# Redesigning a minibinder against a DUF7793 protein

Our target was a DUF7793 domain-containing protein from Parvicella tangerina: MGSEAVIKTVIWEDIIKIHVYPDHIFVLSSANAELVEDHTFEFEELKRLHAFMMELSEGHPLRLVTDTRDVYVKVSTTALKQIAKDDDMNATKIAEALVTTSLPNRLWINFYLNIARPKVPAKAFSNLEKAFEWLRSKNGIKDLSTSRTGTHM

We started from this 64-residue minibinder: MTETEKQVFSVLSGDFLFLGPRFKRYIKWILEDQAELYSEEDKKIIYKMYLKVLKVGKENGIDY

Co-folded model of the target and the binder:
Amino acid sequence: MGSEAVIKTVIWEDIIKIHVYPDHIFVLSSANAELVEDHTFEFEELKRLHAFMMELSEGHPLRLVTDTRDVYVKVSTTALKQIAKDDDMNATKIAEALVTTSLPNRLWINFYLNIARPKVPAKAFSNLEKAFEWLRSKNGIKDLSTSRTGTHM
Amino acid sequence: MTETEKQVFSVLSGDFLFLGPRFKRYIKWILEDQAELYSEEDKKIIYKMYLKVLKVGKENGIDY
């Protein structure tokens, strides 16, 4: 589980750095810490970011990592509620990992997730290696398992 | 206590106590079954602060 080879690196709108790894793992981190820390993310821009990642993934659902080890990220309360209710975003995420070095934050986040049990599996980790292991253990979305249509071989 | 230890104590003695009688079981589940989320050093801190929460609770007549 050492270092993983990045397939692609993209800067989204000068603020988010996206690293794409094998198995549709998308790691989001700051492209510019000063810009990120001065910015509060809103729903419409997060929806655009998600759509952009889906284009990079060529339609395949995502294994997301939000890496906040180097930056404080702000998302509006309204955006958090809208994201939680957005059926399209939820249907295209296999699982989400948050990476932070803060033990008390990981304890609180994982406690909340264990109680709330969101539709998209989510957990908080201290490092990328553990996050990747967990994300790869999660199955993709399987609503197309109806192979009795027998198309395309 | 380190700053991390104080903050862990605060989480355990705050929101986690909402679990009521399940508090002890939840902490044991963390320490035994959640290896991918916590390092061995993390678990040592969690356990140390957990014991402190139990001790303070007992001194104040609270049985978790």
């Amino acid at each position: 589980m050492g270092s993983e080879a990045v397939i692609k690196t993209v800067i989204w709108e000068d603020i988010i750095k996206i690293h794409v790894y094998p198995d549709h793992i998308f790691v989001l981190s700051s492209a510019n810490a000063e810009l990120v820390e001065d910015h509060t993310f809103e729903f419409e821009e997060l929806k655009r970011l998600h759509a952009f990642m889906m284009e990079l993934s060529e339609g395949h659902p995502l294994r997301l990592v939000t890496d906040t080890r180097d930056v404080y990220v702000k998302v509006s309360t309204t955006a958090l509620k809208q994201i939680a209710k957005d059926d399209d975003m939820n249907a295209t995420k296999i699982a989400e990992a948050l990476v932070t070095t803060s033990l008390p934050n990981r304890l609180w986040i994982n406690f909340y997730l264990n109680i709330a049990r969101p539709k998209v599996p989510a957990k908080a980790f201290s490092n990328l290696e553990k996050a990747f292991e967990w994300l790869r253990s999660k199955n993709g979305i399987k609503d197309l398992s109806t192979s009795r249509t027998g198309t395309h071989m | 206590m380190t700053e991390t230890e104080k903050q862990v104590f605060s989480v355990l003695s705050g929101d986690f106590l909402f679990l009521g009688p399940r508090f002890k079981r939840y902490i044991k589940w963390i320490l035994e079954d959640q290896a991918e989320l916590y390092s061995e050093e993390d678990k040592k801190i969690i356990y140390k602060m957990y014991l402190k929460v139990l001790k303070v609770g007992k001194e104040n007549g609270i049985d978790y």

The site centred on a helical stretch of the target, where L103, P104, L107, W108 and F111 offered a largely nonpolar surface beside the polar R106 and N110. The binder's first helix lay along it, its second reached N110 and N114, and its third met L103 and R106.

Each trial was compared with the parent, the best design up to that point. All the structures and outcomes you will see are computed predictions, untested by experiment.

## Trial 1: T4W and D42I

Per the model, T4W with D42I probably lowered affinity sharply. The binder's T4, in helix 1, and D42, in helix 3, had both rested against target L103, and D42 had formed a salt bridge with R106. The variant could not be placed reliably. Tryptophan's bulk or the missing negative charge could have been responsible.

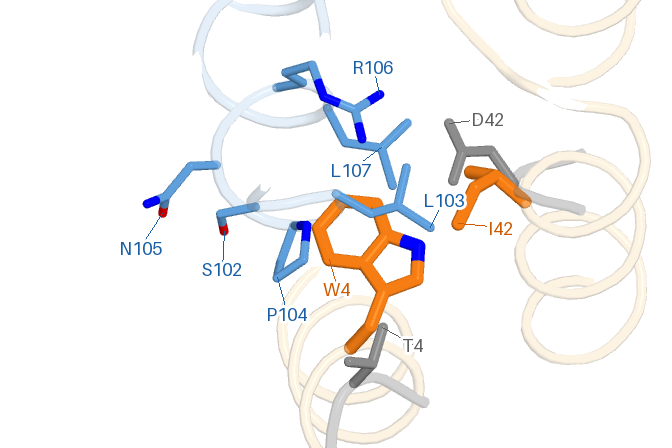
T4W and D42I are overlaid on the parent's pose near target L103, P104 and R106, with old side chains in gray, new ones in orange and target residues in blue. In every panel, a dashed line is a polar contact in that particular model; the text counts only contacts that most of the models share.

## Trial 2: Y26S and E36D

The predicted outcome of Y26S with E36D was a much less stable complex. In the binder's helix 2, Y26 had leaned on target F111 and N114, which serine only grazed. E36 had paired with target K123 and touched F125, whereas aspartate merely brushed K130. The binder's D15 also lost its hydrogen bond to W108. Both shorter side chains seem to have lacked reach.

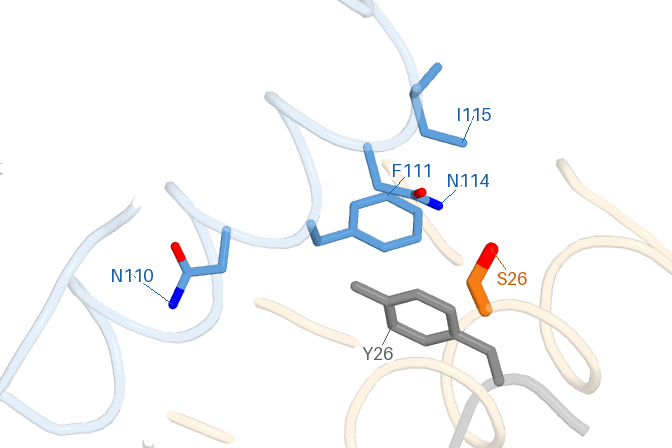
Y26S is shown with target N110, F111, N114 and I115.

## Trial 3: D42V

With D42V in place, the binder appeared to fall far below the parent in predicted affinity. Aspartate had touched target L103 and paired with R106; with valine, the model found no dependable binding arrangement. This lone replacement suggests that a nonpolar neighbour for L103 could not make up for leaving the arginine without its partner.

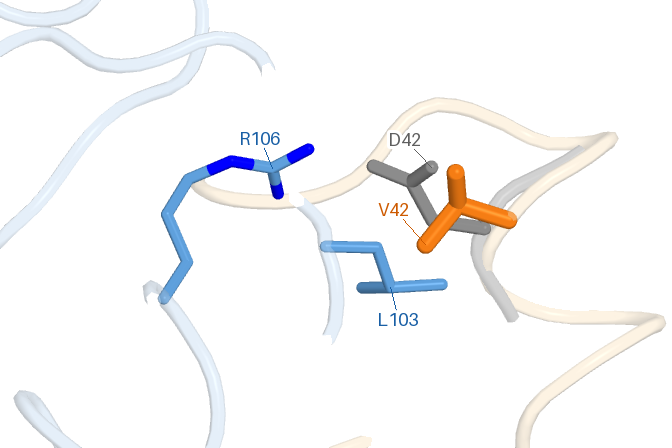
D42V is overlaid on the parent's pose beside target L103 and R106.

## Trial 4: L19V

When L19V went into the binder, predicted affinity held about level. Leucine, in helix 1, had reached target F111, while the shorter valine made no lasting contact. That touch apparently contributed little, and the parent stayed.

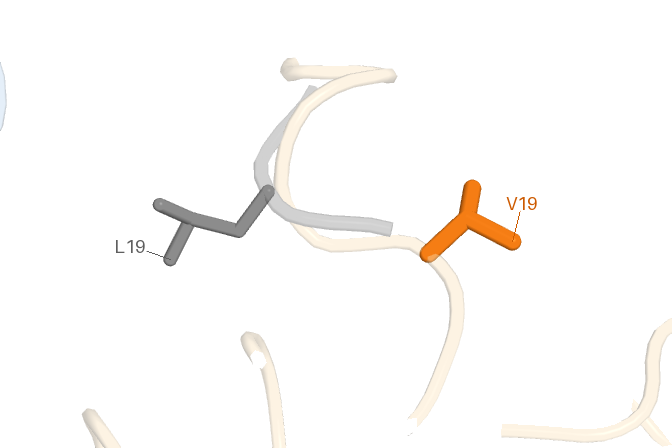
L19V is shown with the parent overlaid on the new pose and no target residue close enough to draw.

## Trial 5: D42N and I45F

According to the model, D42N with I45F probably weakened binding greatly. Both helix 3 residues had touched target L103, and the variant had no trustworthy placement. Asparagine resembles aspartate in shape but cannot form its salt bridge with R106. That is a plausible cause, although phenylalanine may also have crowded L103.

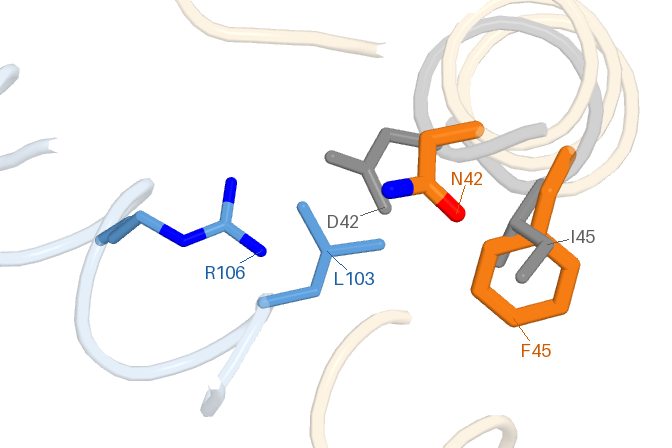
D42N and I45F are overlaid on the parent's pose next to target L103 and R106.

## Trial 6: I46P

The computed outcome of I46P was a severely destabilized complex. The binder's I46 had nestled against target L103 and L107, and with proline the binding mode became uncertain. Proline lacks the backbone hydrogen that a helix needs, so it may have distorted helix 3 besides removing a good hydrophobic contact.

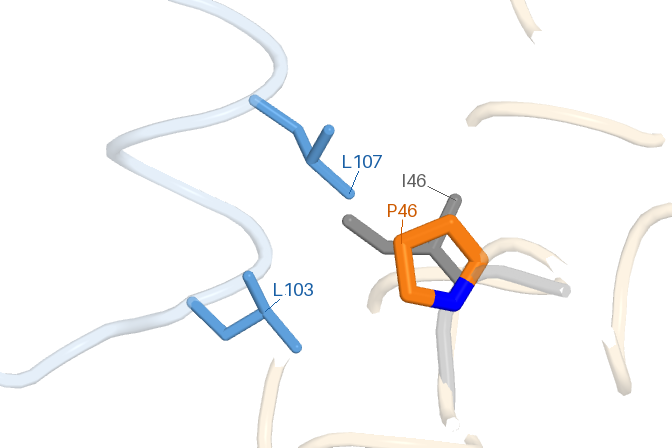
I46P is overlaid on the parent's pose with target L103 and L107.

## Trial 7: V8N and D42E

With V8N and D42E in place, the binder was predicted to underperform the parent badly. Its V8, in helix 1, had fitted against target L103, P104 and L107; asparagine kept only P104. The pose shifted, bringing the binder's F9 onto that patch and pulling Q7 and V11 off P104. Since E42 preserved aspartate's contacts with L103 and R106, suspicion falls on the polar asparagine, though it was not tried alone.

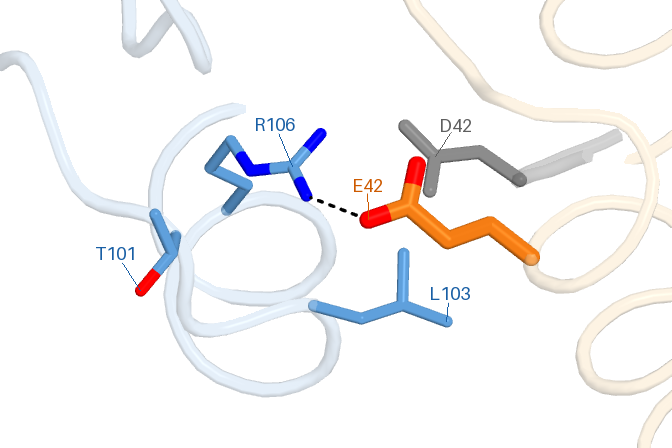
D42E is shown beside target T101, L103 and R106.

## Trial 8: Q7Y and V8A

When Q7Y and V8A went into helix 1, predicted affinity fell steeply. Glutamine had touched target P104; tyrosine kept that contact, reached Y72 and hydrogen-bonded to the target's E37. Alanine, however, scarcely met the patch that valine had filled. The binder shifted, losing its contacts from V11 and D15 to W108 and bringing its R22 near the like-charged target K81. The new contacts evidently did not compensate.

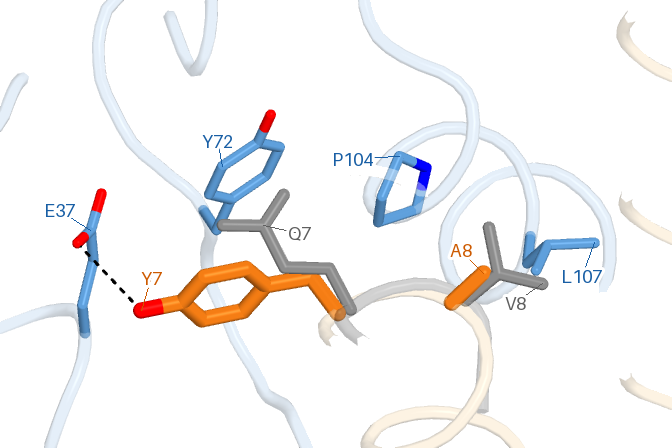
Q7Y and V8A are shown near target E37, Y72, P104 and L107, with the parent overlaid on the new pose.

## Trial 9: S10E and F16Y

Per the model, S10E with F16Y probably boosted affinity greatly. In helix 1, serine had made no persistent contact, whereas glutamate lay against Y72, in a target loop, and hydrogen-bonded to it. Tyrosine kept phenylalanine's contact with target F111 but gave up L107. The binder's Q7 also reached Y72, and D15 traded its hydrogen bond to W108 for one to T77.

Engaging the loop may have steadied helix 1, but the credit belongs to the pair. Both replacements were carried into the new parent.

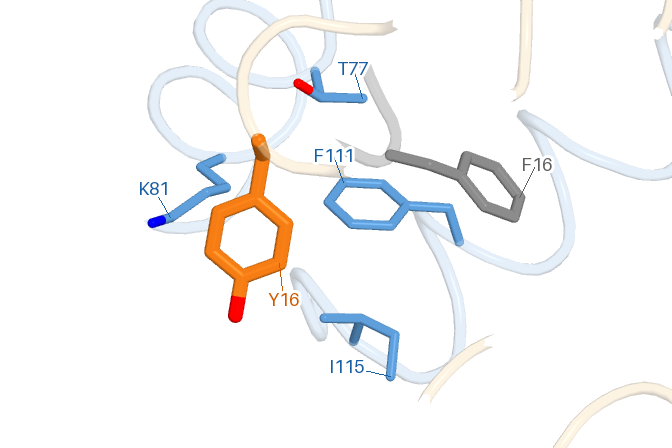
F16Y is shown with target T77, K81, F111 and I115, with the earlier design overlaid on the new pose.

## Trial 10: V8F

The modelled outcome of V8F was a much less stable complex. Valine had sat against target L103, P104 and L107, and with phenylalanine no convincing pose emerged. Hydrophobicity alone was apparently insufficient. Taken with the asparagine and alanine variants, this suggests a close fit for valine's size and shape.

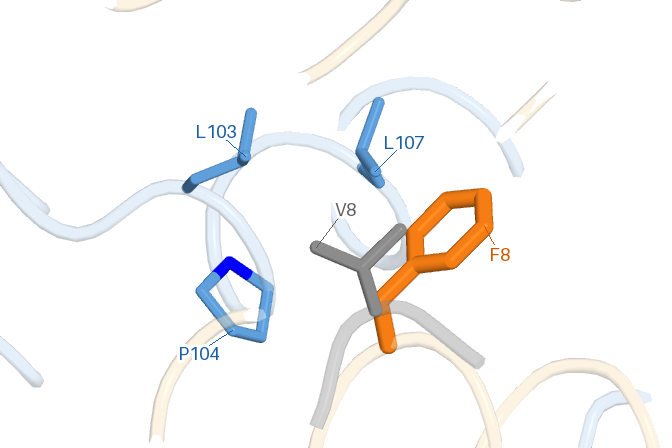
V8F is shown against target L103, P104 and L107.

## Trial 11: E10I

With E10I in place, the binder appeared far weaker than the parent in the model. Isoleucine could not reproduce glutamate's hydrogen bond to target Y72 and made no stable contact. The binder's Q7 and V11 left Y72 too, while F18 picked up I115 and L19 regained F111. This supports the idea that E10 helped hold helix 1 against the loop.

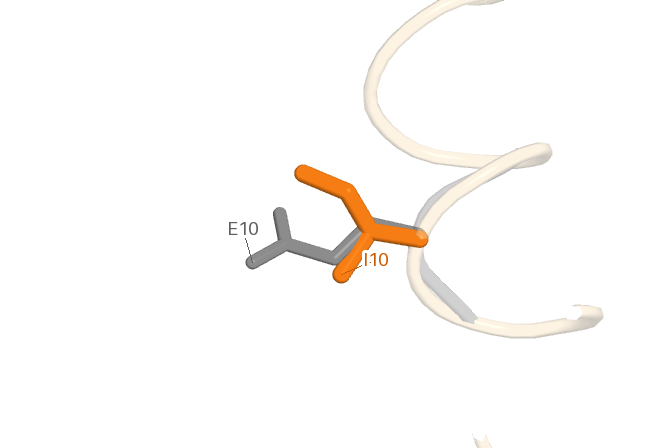
E10I is shown with the parent overlaid on the new pose and no target residue near enough to draw.

## Trial 12: D42E

When D42E went into the binder alone, predicted affinity clearly rose. Like aspartate, glutamate touched target L103 and formed a salt bridge with R106. Elsewhere, the binder's T4 eased away from P104, and E10 lost its packing against Y72 but kept the hydrogen bond. These contacts do not explain the gain, although a longer acid might meet the arginine more comfortably. E42 joined the parent.

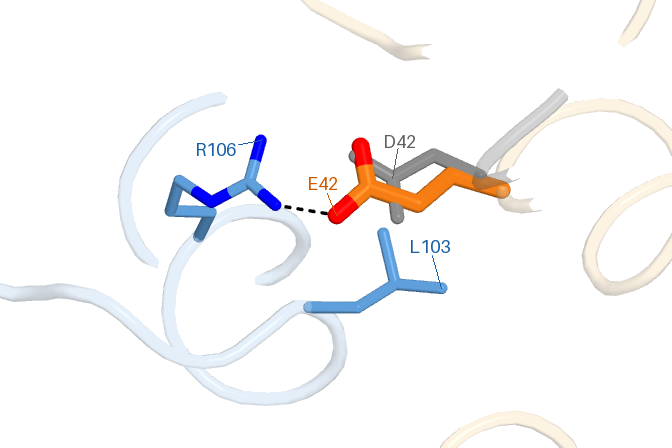
D42E is shown with target L103 and R106.

## Trial 13: V8M and Q34P

By the model's estimate, V8M with Q34P probably cut affinity sharply. Methionine kept valine's contacts with target L103 and P104 but missed L107. The binder's Q34, in helix 2, had skimmed N110 and N114, and proline held neither. Binder E10 gained a salt bridge with K74, but V11 lost P104 and W108, and Y38 lost L107. A poorer fit at position 8, a disturbed helix, or both could account for the drop.

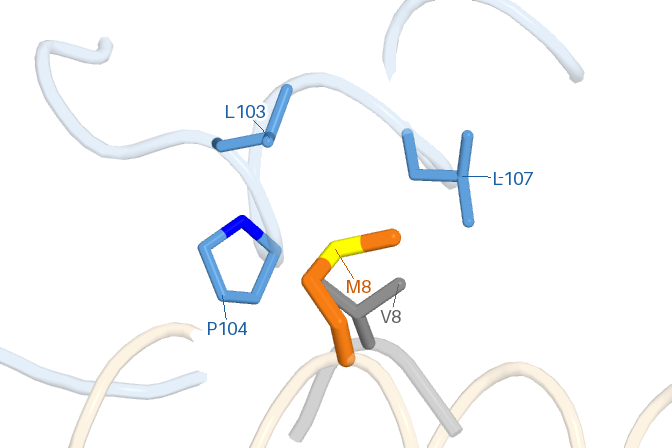
V8M is shown beside target L103, P104 and L107.

## Trial 14: Q7M and E42Y

The predicted outcome of Q7M with E42Y was a greatly destabilized complex. The binder's Q7 had touched target Y72 and P104, with a backbone hydrogen bond to Y72, while E42 had met L103 and R106. The variant could not be positioned with any assurance. Removing the acid had gone the same way before, so methionine's share remains unknown.

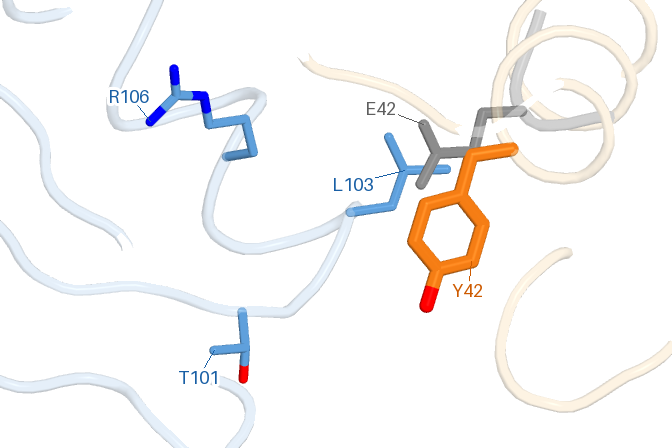
E42Y is shown near target T101, L103 and R106.

## Trial 15: T4M and Q7Y

With T4M and Q7Y in place, the binder was expected to bind far less well than the parent. Methionine reached target L103 and P104, where threonine had only brushed P104. Tyrosine lay against Y72 and K74 but lost glutamine's P104 contact and the backbone hydrogen bond to Y72. The binder's E10 also lost its bond to Y72, and V11 left L107. The added bulk may have unsettled the grip on the loop.

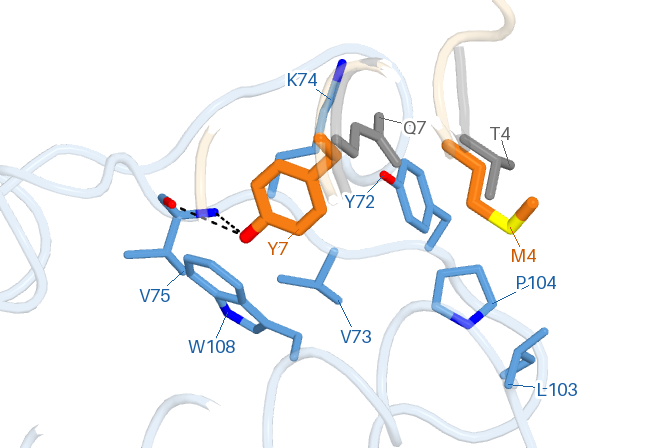
T4M and Q7Y are shown near target Y72, K74, L103 and P104, with the parent overlaid on the new pose.

## Trial 16: D15F and I62L

When D15F and I62L went into the binder, predicted affinity plainly rose. In helix 1, aspartate had hydrogen-bonded to target T77 and T78. Phenylalanine instead settled against L107, W108 and F111, and the binder's F18 gained T78. Position 62, in a binder loop, had no lasting target contact before or after. Covering nonpolar surface with an aromatic ring is the likelier explanation, though neither replacement was tried alone. Both were kept.

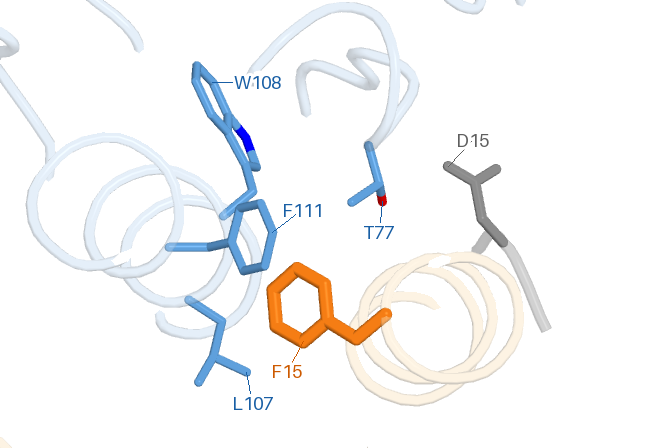
D15F is shown with target T77, L107, W108 and F111, with the earlier design overlaid on the new pose.

## What this target wants

The best design carried S10E, D15F, F16Y, D42E and I62L, and was predicted to bind far better than the start, with a confidently modelled interface: MTETEKQVFEVLSGFYLFLGPRFKRYIKWILEDQAELYSEEEKKIIYKMYLKVLKVGKENGLDY

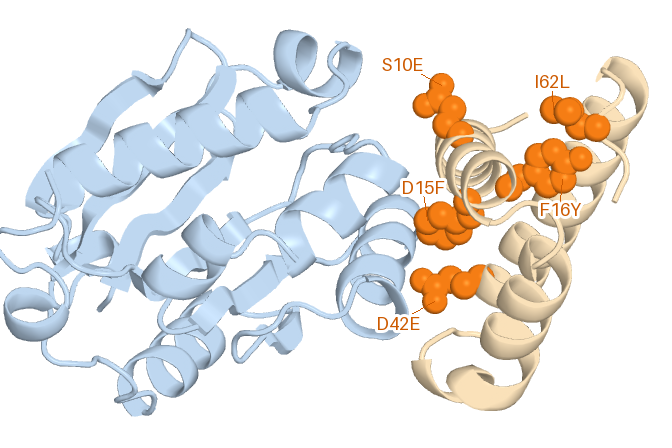
The final complex is shown with the target in pale blue, the binder in pale orange and the side chains that differ from the start as orange spheres.

The predictions favor a well-fitted hydrophobic face. The binder's V8, Y38, I45 and I46 gathered around target L103, while V11 and F15 covered L107 and W108. Position 8 suited compact valine, and position 15 appeared to suit an aromatic ring. Binder F18 and Y26 also met F111, where L19 seemed less important.

They also favor polar anchors around that face: an acid at binder position 42, preferably glutamate, for target R106, and glutamate at position 10, alongside Q7, for Y72. Hydrogen bonds from binder G14 to T77, L37 to R106, and Q34 and Y38 to N110 completed the rim.

The predictions argue against removing either acid, putting phenylalanine at position 8 or placing proline at position 46. More tentatively, because these replacements came in pairs, they discourage other changes to V8, extra bulk at positions 4, 7 and 45, proline at 34, and shorter side chains at 26 and 36.